Biochemist: The target is a CopG family ribbon-helix-helix protein from a Spirochaetaceae bacterium.

Target sequence: MPVEGTMGSTTRFGVSMDGDLVELLDQFAVAGGHANRSEALRSLVRNELTSDTSVGDGDDVVGIVTLIYRTGKRLPSVAVSAYPSLRISANLQLHIERQSCIKLLVVQGTAGDVRGWAARLTSRQGVIGRLTICATGEILRELRR

Starting binder: MSELEKYFNDDFIKRAAKLLKKAAEELEKTKDKETKEDIEFKIFILTELLEIAIIVKIAAENN

Predicted complex (target, then binder):
Amino acid sequence: MPVEGTMGSTTRFGVSMDGDLVELLDQFAVAGGHANRSEALRSLVRNELTSDTSVGDGDDVVGIVTLIYRTGKRLPSVAVSAYPSLRISANLQLHIERQSCIKLLVVQGTAGDVRGWAARLTSRQGVIGRLTICATGEILRELRR
Amino acid sequence: MSELEKYFNDDFIKRAAKLLKKAAEELEKTKDKETKEDIEFKIFILTELLEIAIIVKIAAENN
Repeated sequence: MPVEGTMGSTTRFGVSMDGDLVELLDQFAVAGGHANRSEALRSLVRNELTSDTSVGDGDDVVGIVTLIYRTGKRLPSVAVSAYPSLRISANLQLHIERQSCIKLLVVQGTAGDVRGWAARLTSRQGVIGRLTICATGEILRELRR
Repeated sequence: MSELEKYFNDDFIKRAAKLLKKAAEELEKTKDKETKEDIEFKIFILTELLEIAIIVKIAAENN
């Protein structure tokens, strides 16, 4: 019943994976140099590729702001120009039936500008928001391992 | 062409986003607690895959 390991269980969840998800996970494993699917999954669970320790405000980063909110809610138009180093690289929006949206905003800039901009979006009432930051050079180095 | 771009391309991103949307729709329709937990784990993994693929693509473009 519980899928959480009693003991001896490491990072395995008793989760049945769709063939489509398995294909994506296998592609991730190959690209990241993981020995097998289980190792790739453990890496994702540990969040090893997106750790934000040691990222200073002046460092160049990629940030992803993930927002979940109800369809029809007005999100603020936070001016990118208020953050001199900021560029929006991608905007992906997914509608969940007629009631909710998931939006991913990909930005580049200094960590200080990215954090400041993202805070304006993620702190709004009625929005579940998350910011993930990673230094661009570190990402490429980690993926090559 | 970067070897990372071979695997983390627009097709990978599109497929991950499609599966994430499907999983979120399934979550809203599901009442069973164990099934909800499975779907929530899929959503977590798909979100991480999507974020990583986007970050890698941008980092590779800046090389």

Structural biologist: Every structure and binding effect we discuss is computed, not measured.

Biochemist: The first trial changes the binder by L4->G, L20->A and E51->L. Does this variant bind less well than the starting design?

Structural biologist: Yes, it is predicted to bind less well. In the starting binder, L4 rests against target A31 and L143, L20 grazes target L94, and E51 makes a hydrogen bond to target T66 and a salt bridge to R130. The mutations trim two greasy side chains and remove that charge. No reliable pose emerges, so the cause is uncertain.

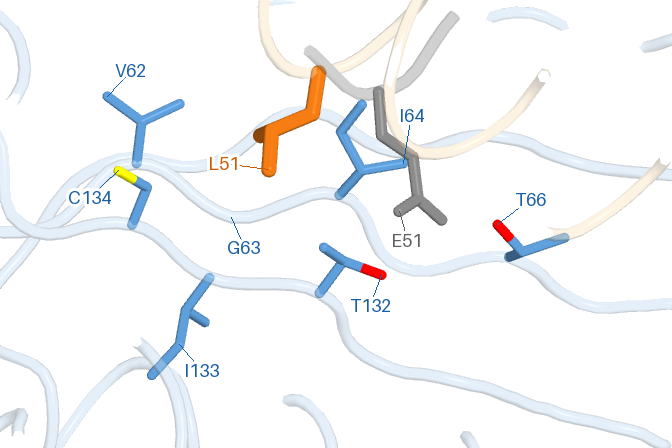
Binder E51->L near target I64, T66 and T132, with the old side chain gray, the new one orange and target residues blue. Dashes in these pictures mark polar contacts in a single prediction; the text counts only contacts that most of the models share.

Biochemist: Tell me if L19->E with L46->F compromises binding.

Structural biologist: Yes, predicted binding is compromised. Binder L19 lies against target D20 and L24, and binder L46 against target L21. Glutamate could repel D20, or phenylalanine could crowd L21, though the variant's placement is unresolved.

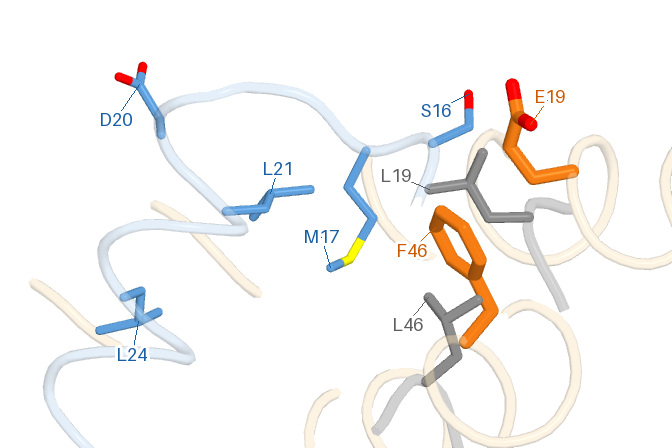
Binder L19->E and L46->F beside target D20, L21 and L24.

Biochemist: Would Y7->T, D38->L and N63->H tighten or loosen the grip?

Structural biologist: Likely neither, by the prediction, so the starting design stays. Binder Y7 covers target V30 and A31, while the other two positions only brush the target. Without a dependable pose, I can't say why losing the ring is tolerated.

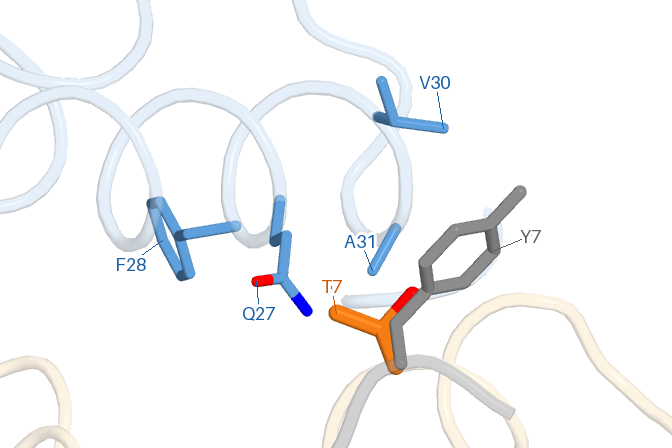
Binder Y7->T, superimposed near target V30 and A31.

Biochemist: Would the E25->V, L49->Y variant bind better or worse than the running best?

Structural biologist: Worse, in the model. Binder E25 skims target I96 and E97, and binder L49 nestles against target F28 and L44. Tyrosine might bury an unpartnered hydroxyl there, but its contacts are unknown.

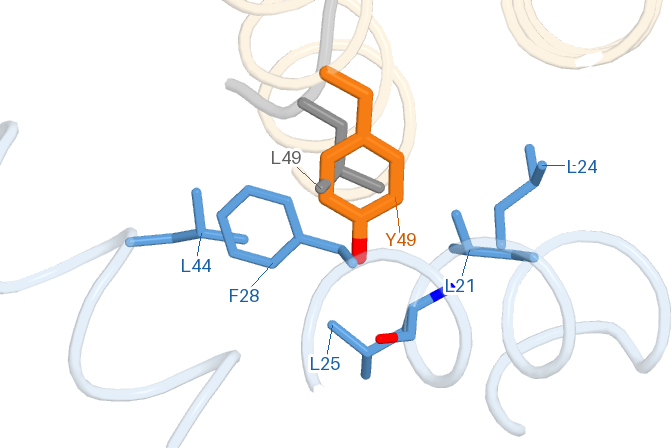
Binder L49->Y among target L24, L25, F28 and L44.

Biochemist: What's the verdict on M1->S, A24->V, L49->F and I55->L?

Structural biologist: Favorable: stronger predicted binding, making this the running best. Binder F49 keeps target F28 and L44 and adds L24 and L25, suggesting that a ring without a hydroxyl suits this oily pocket. Binder V24 adds target I102 to I96, S1 reaches target L140, and L55 keeps the isoleucine's partners. No single mutation can take the credit.

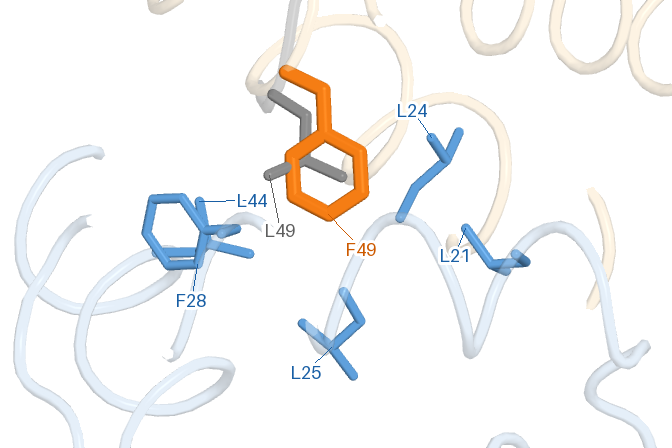
Binder L49->F among target L24, L25, F28 and L44.

Biochemist: Does the E48->Q, I58->V variant bind less well than the running best?

Structural biologist: No, about as well in the prediction, and it isn't kept. Binder Q48 gives up a salt bridge to target R130, but escapes the like charge of target E48 and hydrogen-bonds to the backbone of L44. Those effects may cancel. The shorter binder V58 loses target V62 and only grazes V106.

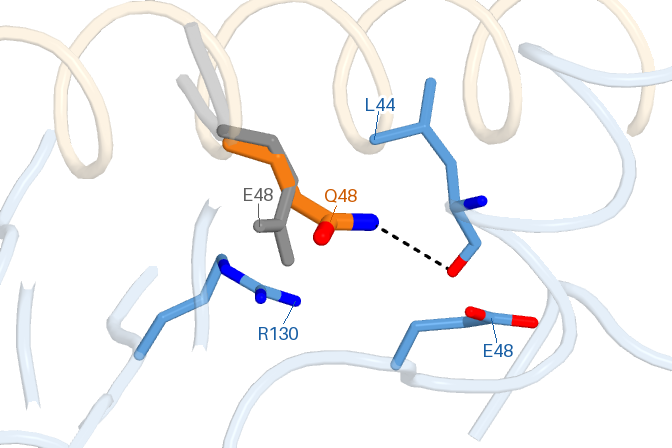
Binder E48->Q near target L44, E48 and R130.

Biochemist: Tell me if K21->I with I45->F compromises binding.

Structural biologist: Yes, predicted binding suffers badly. Binder K21 lies along target L94 and I96, and binder I45 against target L41. A branched side chain or a bulky ring might fit poorly, but no trustworthy pose shows which.

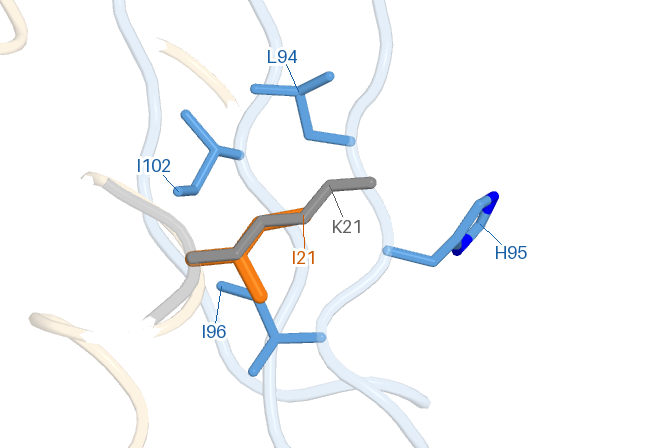
Binder K21->I, superimposed near target L94, I96 and I102.

Biochemist: Would K21->M, F41->G and E51->Q tighten or loosen the grip?

Structural biologist: The model says loosen it, and leaves the pose uncertain. Glycine removes the binder's ring from target F13 and L41 and tends to destabilize helices. Glutamine can still hydrogen-bond, but cannot replace binder E51's salt bridge to target R130. Either could contribute.

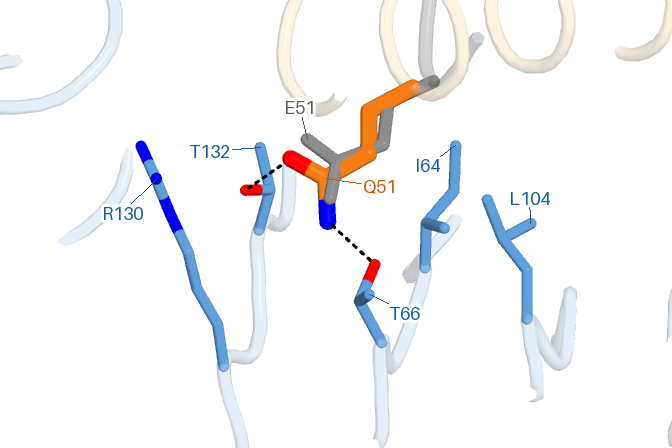
Binder E51->Q near target T66, R130 and T132.

Biochemist: Would the K21->V, T47->S, I58->V variant bind better or worse than the running best?

Structural biologist: Far better, as predicted, and it becomes the running best. Binder V21 exchanges target L94 for I68 while keeping I96. Binder S47 keeps target R130 but leaves T66, and V58 trades target V62 for S89, retaining V106. Binder K14, A17 and K18 also find new partners, so smaller side chains may let the helices settle differently against the target's strands. I58->V brought no gain alongside E48->Q, which hints that the other mutations matter.

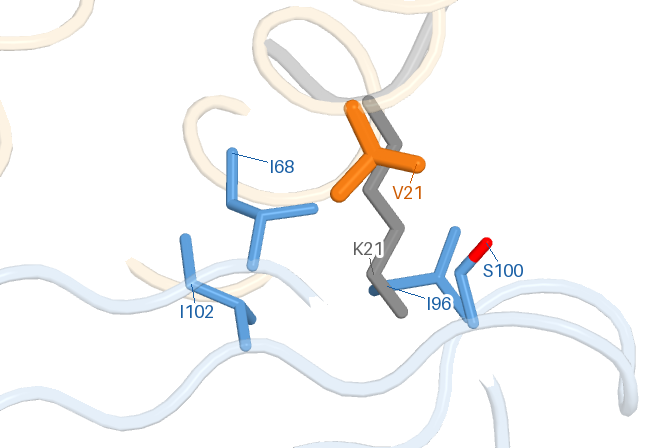
Binder K21->V, superimposed near target I68, I96 and I102.

Biochemist: What's the verdict on V24->I, K42->M and E51->M?

Structural biologist: Very unfavorable: much weaker predicted binding, with no settled pose. Binder V24 now fits against target I68 and I128, and binder K42 against target L21. Isoleucine could overfill the first site, while methionine at binder position 51 cannot preserve the salt bridge to target R130.

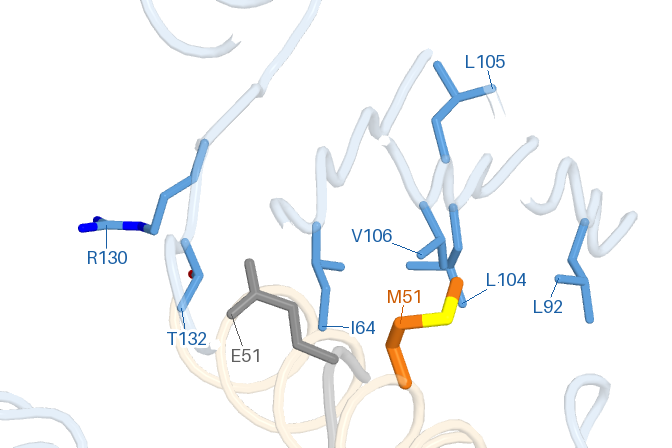
Binder E51->M near target I64, R130 and T132.

Biochemist: Does the L19->K, L50->F variant bind less well than the running best?

Structural biologist: Yes, it is expected to bind far less well. Binder L19 touches target D20 and L21, and binder L50 meets target L104. Both charges tried at position 19 accompany losses, suggesting that nonpolar packing matters there. However, each came with a new phenylalanine, and neither variant has a clear pose.

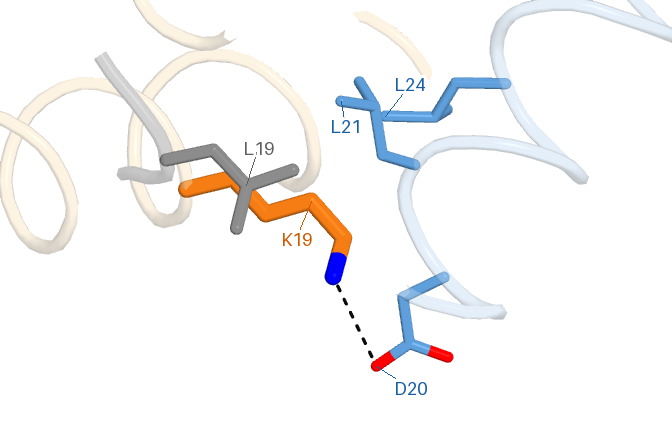
Binder L19->K beside target D20, L21 and L24.

Biochemist: Tell me if F8->W, F12->L, E51->Q and V58->M compromise binding.

Structural biologist: Yes, severely in the prediction. Binder F8 and F12 cover the target helix bearing L24, Q27, F28 and A31. Resizing both could spoil that fit, while position 51 again loses its charge and position 58 grows. I can't separate these effects, and the new contacts are unknown.

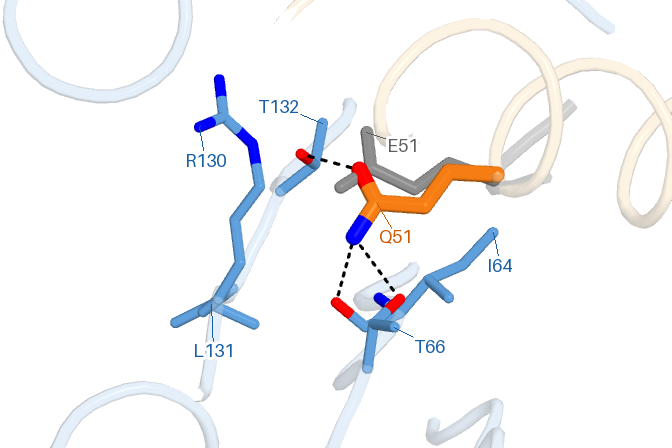
Binder E51->Q near target I64, R130 and T132.

Biochemist: Would V21->K, E37->R, E48->W and I52->V tighten or loosen the grip?

Structural biologist: Loosen it greatly, says the model, without a reliable pose. Lysine returns a charge to the binder's contact with target I68 and I96, tryptophan adds bulk by target L44, and valine may reach target F28 less well. Binder E37 has no steady partner to lose.

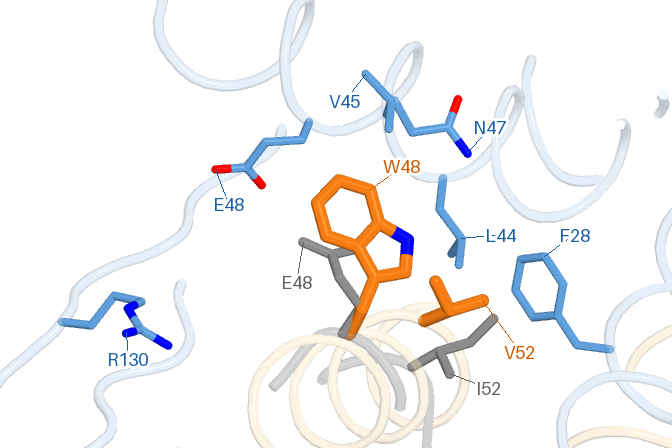
Binder E48->W and I52->V near target F28, L44 and R130.

Biochemist: Would the F44->Y, L46->K variant bind better or worse than the running best?

Structural biologist: Far worse, by the prediction. Binder F44 contacts target L44, V45 and E48, and binder L46 contacts target L21. Both mutations bring polar groups to largely greasy surfaces, a plausible cost, though the variant cannot be placed with confidence.

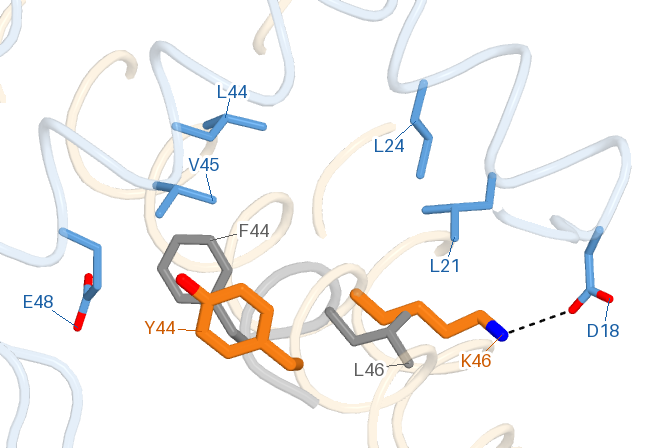
Binder F44->Y and L46->K near target L21, L44 and V45.

Biochemist: What's the verdict on F12->N, D32->S, E51->D and I54->V?

Structural biologist: Unfavorable: weaker predicted binding. Binder D51 keeps the salt bridge to target R130 and the hydrogen bond to T132, while S32 stays clear of the target. Binder N12 loses target Q27, and neighboring Y7 and F8 shift their contacts. Binder V54 loses target A90 and L92 but gains L104. Poorer packing seems the likelier cause.

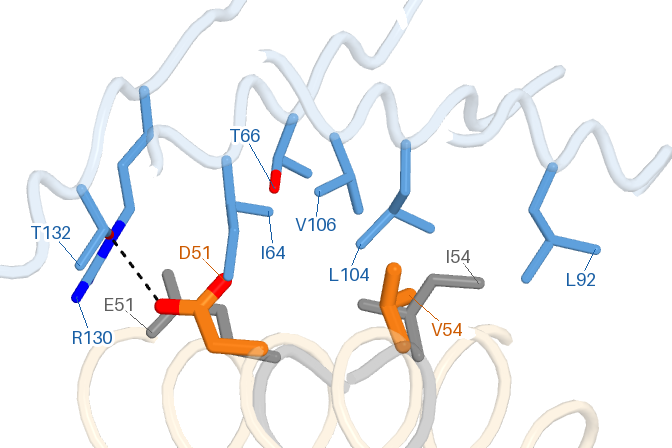
Binder E51->D and I54->V near target L92, V106, R130 and T132.

Biochemist: Does the F12->N, D38->E variant bind less well than the running best?

Structural biologist: Yes, predicted binding is far weaker, and the pose is unclear. Binder D38 touches target V15, and binder F12 covers target L24 and Q27. Every replacement of F12 has accompanied a loss, suggesting its ring matters, though it has never changed alone.

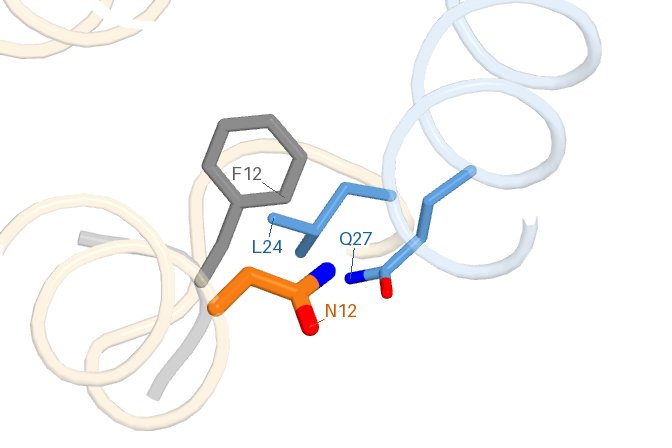
Binder F12->N, superimposed beside target L24 and Q27.

Biochemist: Tell me if K18->R, L19->W and V58->L compromise binding.

Structural biologist: Yes, heavily, according to the model. Binder K18 lies on target I96 and pairs with E97, which arginine could also do. Extra bulk at binder 19, by target L21, or at 58, by target S89 and V106, seems more suspect, but no firm pose confirms it.

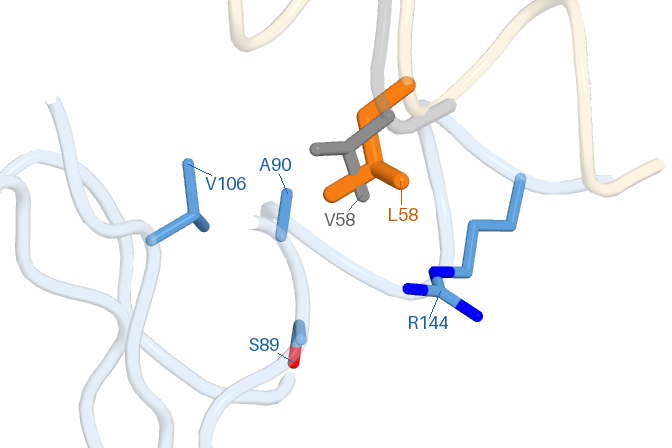
Binder V58->L near target S89, A90 and V106.

Biochemist: Would F44->M and I52->R tighten or loosen the grip?

Structural biologist: Tighten it, in the prediction, and both join the running best. Flexible binder M44 keeps target V45 and E48 but releases L44. Binder R52 still lies against target F28, plausibly through its hydrocarbon stem. Binder E48 swaps its salt bridge to target R130 for a hydrogen bond to N47. These contacts don't clearly explain the gain.

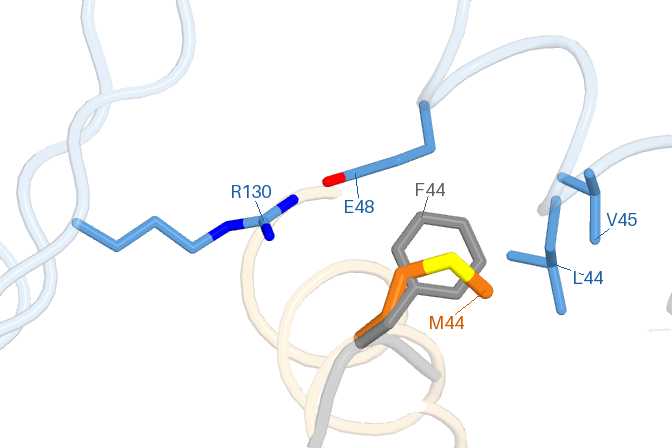
Binder F44->M near target L44, V45 and E48.

Biochemist: Would the D32->S, E48->Q variant bind better or worse than the running best?

Structural biologist: Neither; it is predicted to be about the same and isn't kept. Binder position 32 still has no steady contact. Binder Q48 replaces repulsion from target E48 with a hydrogen bond and also bonds to the backbone of target L44, while binder F49 loses its contact with that leucine. The extra bonds bring no evident gain.

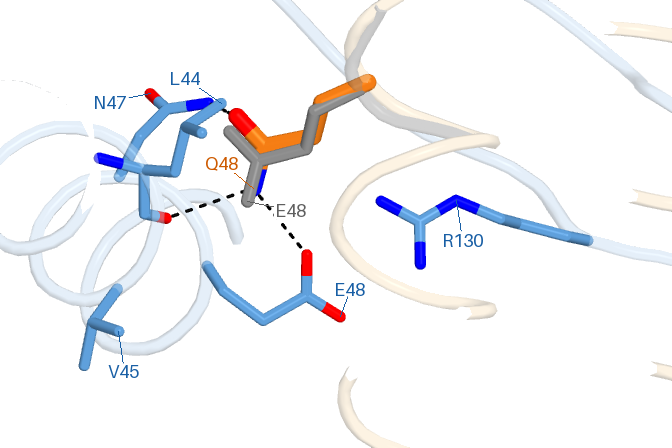
Binder E48->Q near target L44, N47 and E48.

Biochemist: Which design comes out best overall?

Structural biologist: The one carrying M1->S, K21->V, A24->V, F44->M, T47->S, L49->F, I52->R, I55->L and I58->V. It is predicted to bind far better than the start, with a confidently modelled interface.

Final binder: SSELEKYFNDDFIKRAAKLLVKAVEELEKTKDKETKEDIEFKIMILSEFLERAILVKVAAENN

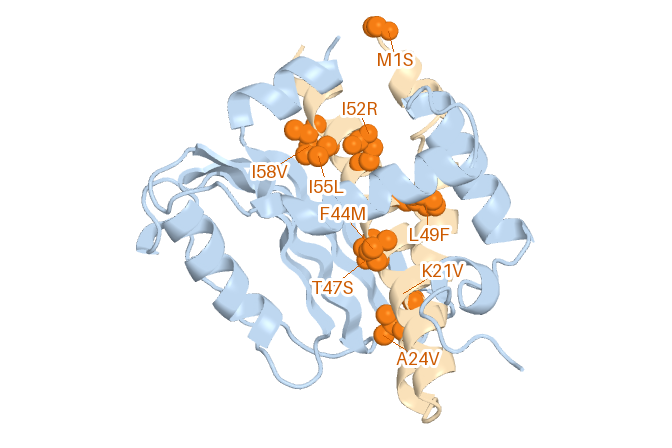
The final complex, with the target pale blue, the binder pale orange and side chains that differ from the start as orange spheres.

Biochemist: What does this target want from a binder?

Structural biologist: The predictions favor nonpolar packing on both its helices and its strands. Against the helices, that means binder F49 among target L24, L25, F28 and L44, supported by rings at binder 8, 12 and 41 and leucines at 19 and 46. Against the strands, they favor compact valines at binder 21, 24 and 58, with L50, I54 and L55 alongside. They also favor an acid at binder 51 facing target R130 and T132, whereas position 48 accepts glutamate or glutamine.

They disfavor charges at binder 19 and 46, extra bulk at 45, 50 and 58, tyrosine at 44 and 49, and losing the ring at 12 or the charge at 51. Since the mutations always come in groups, each of these preferences remains an inference.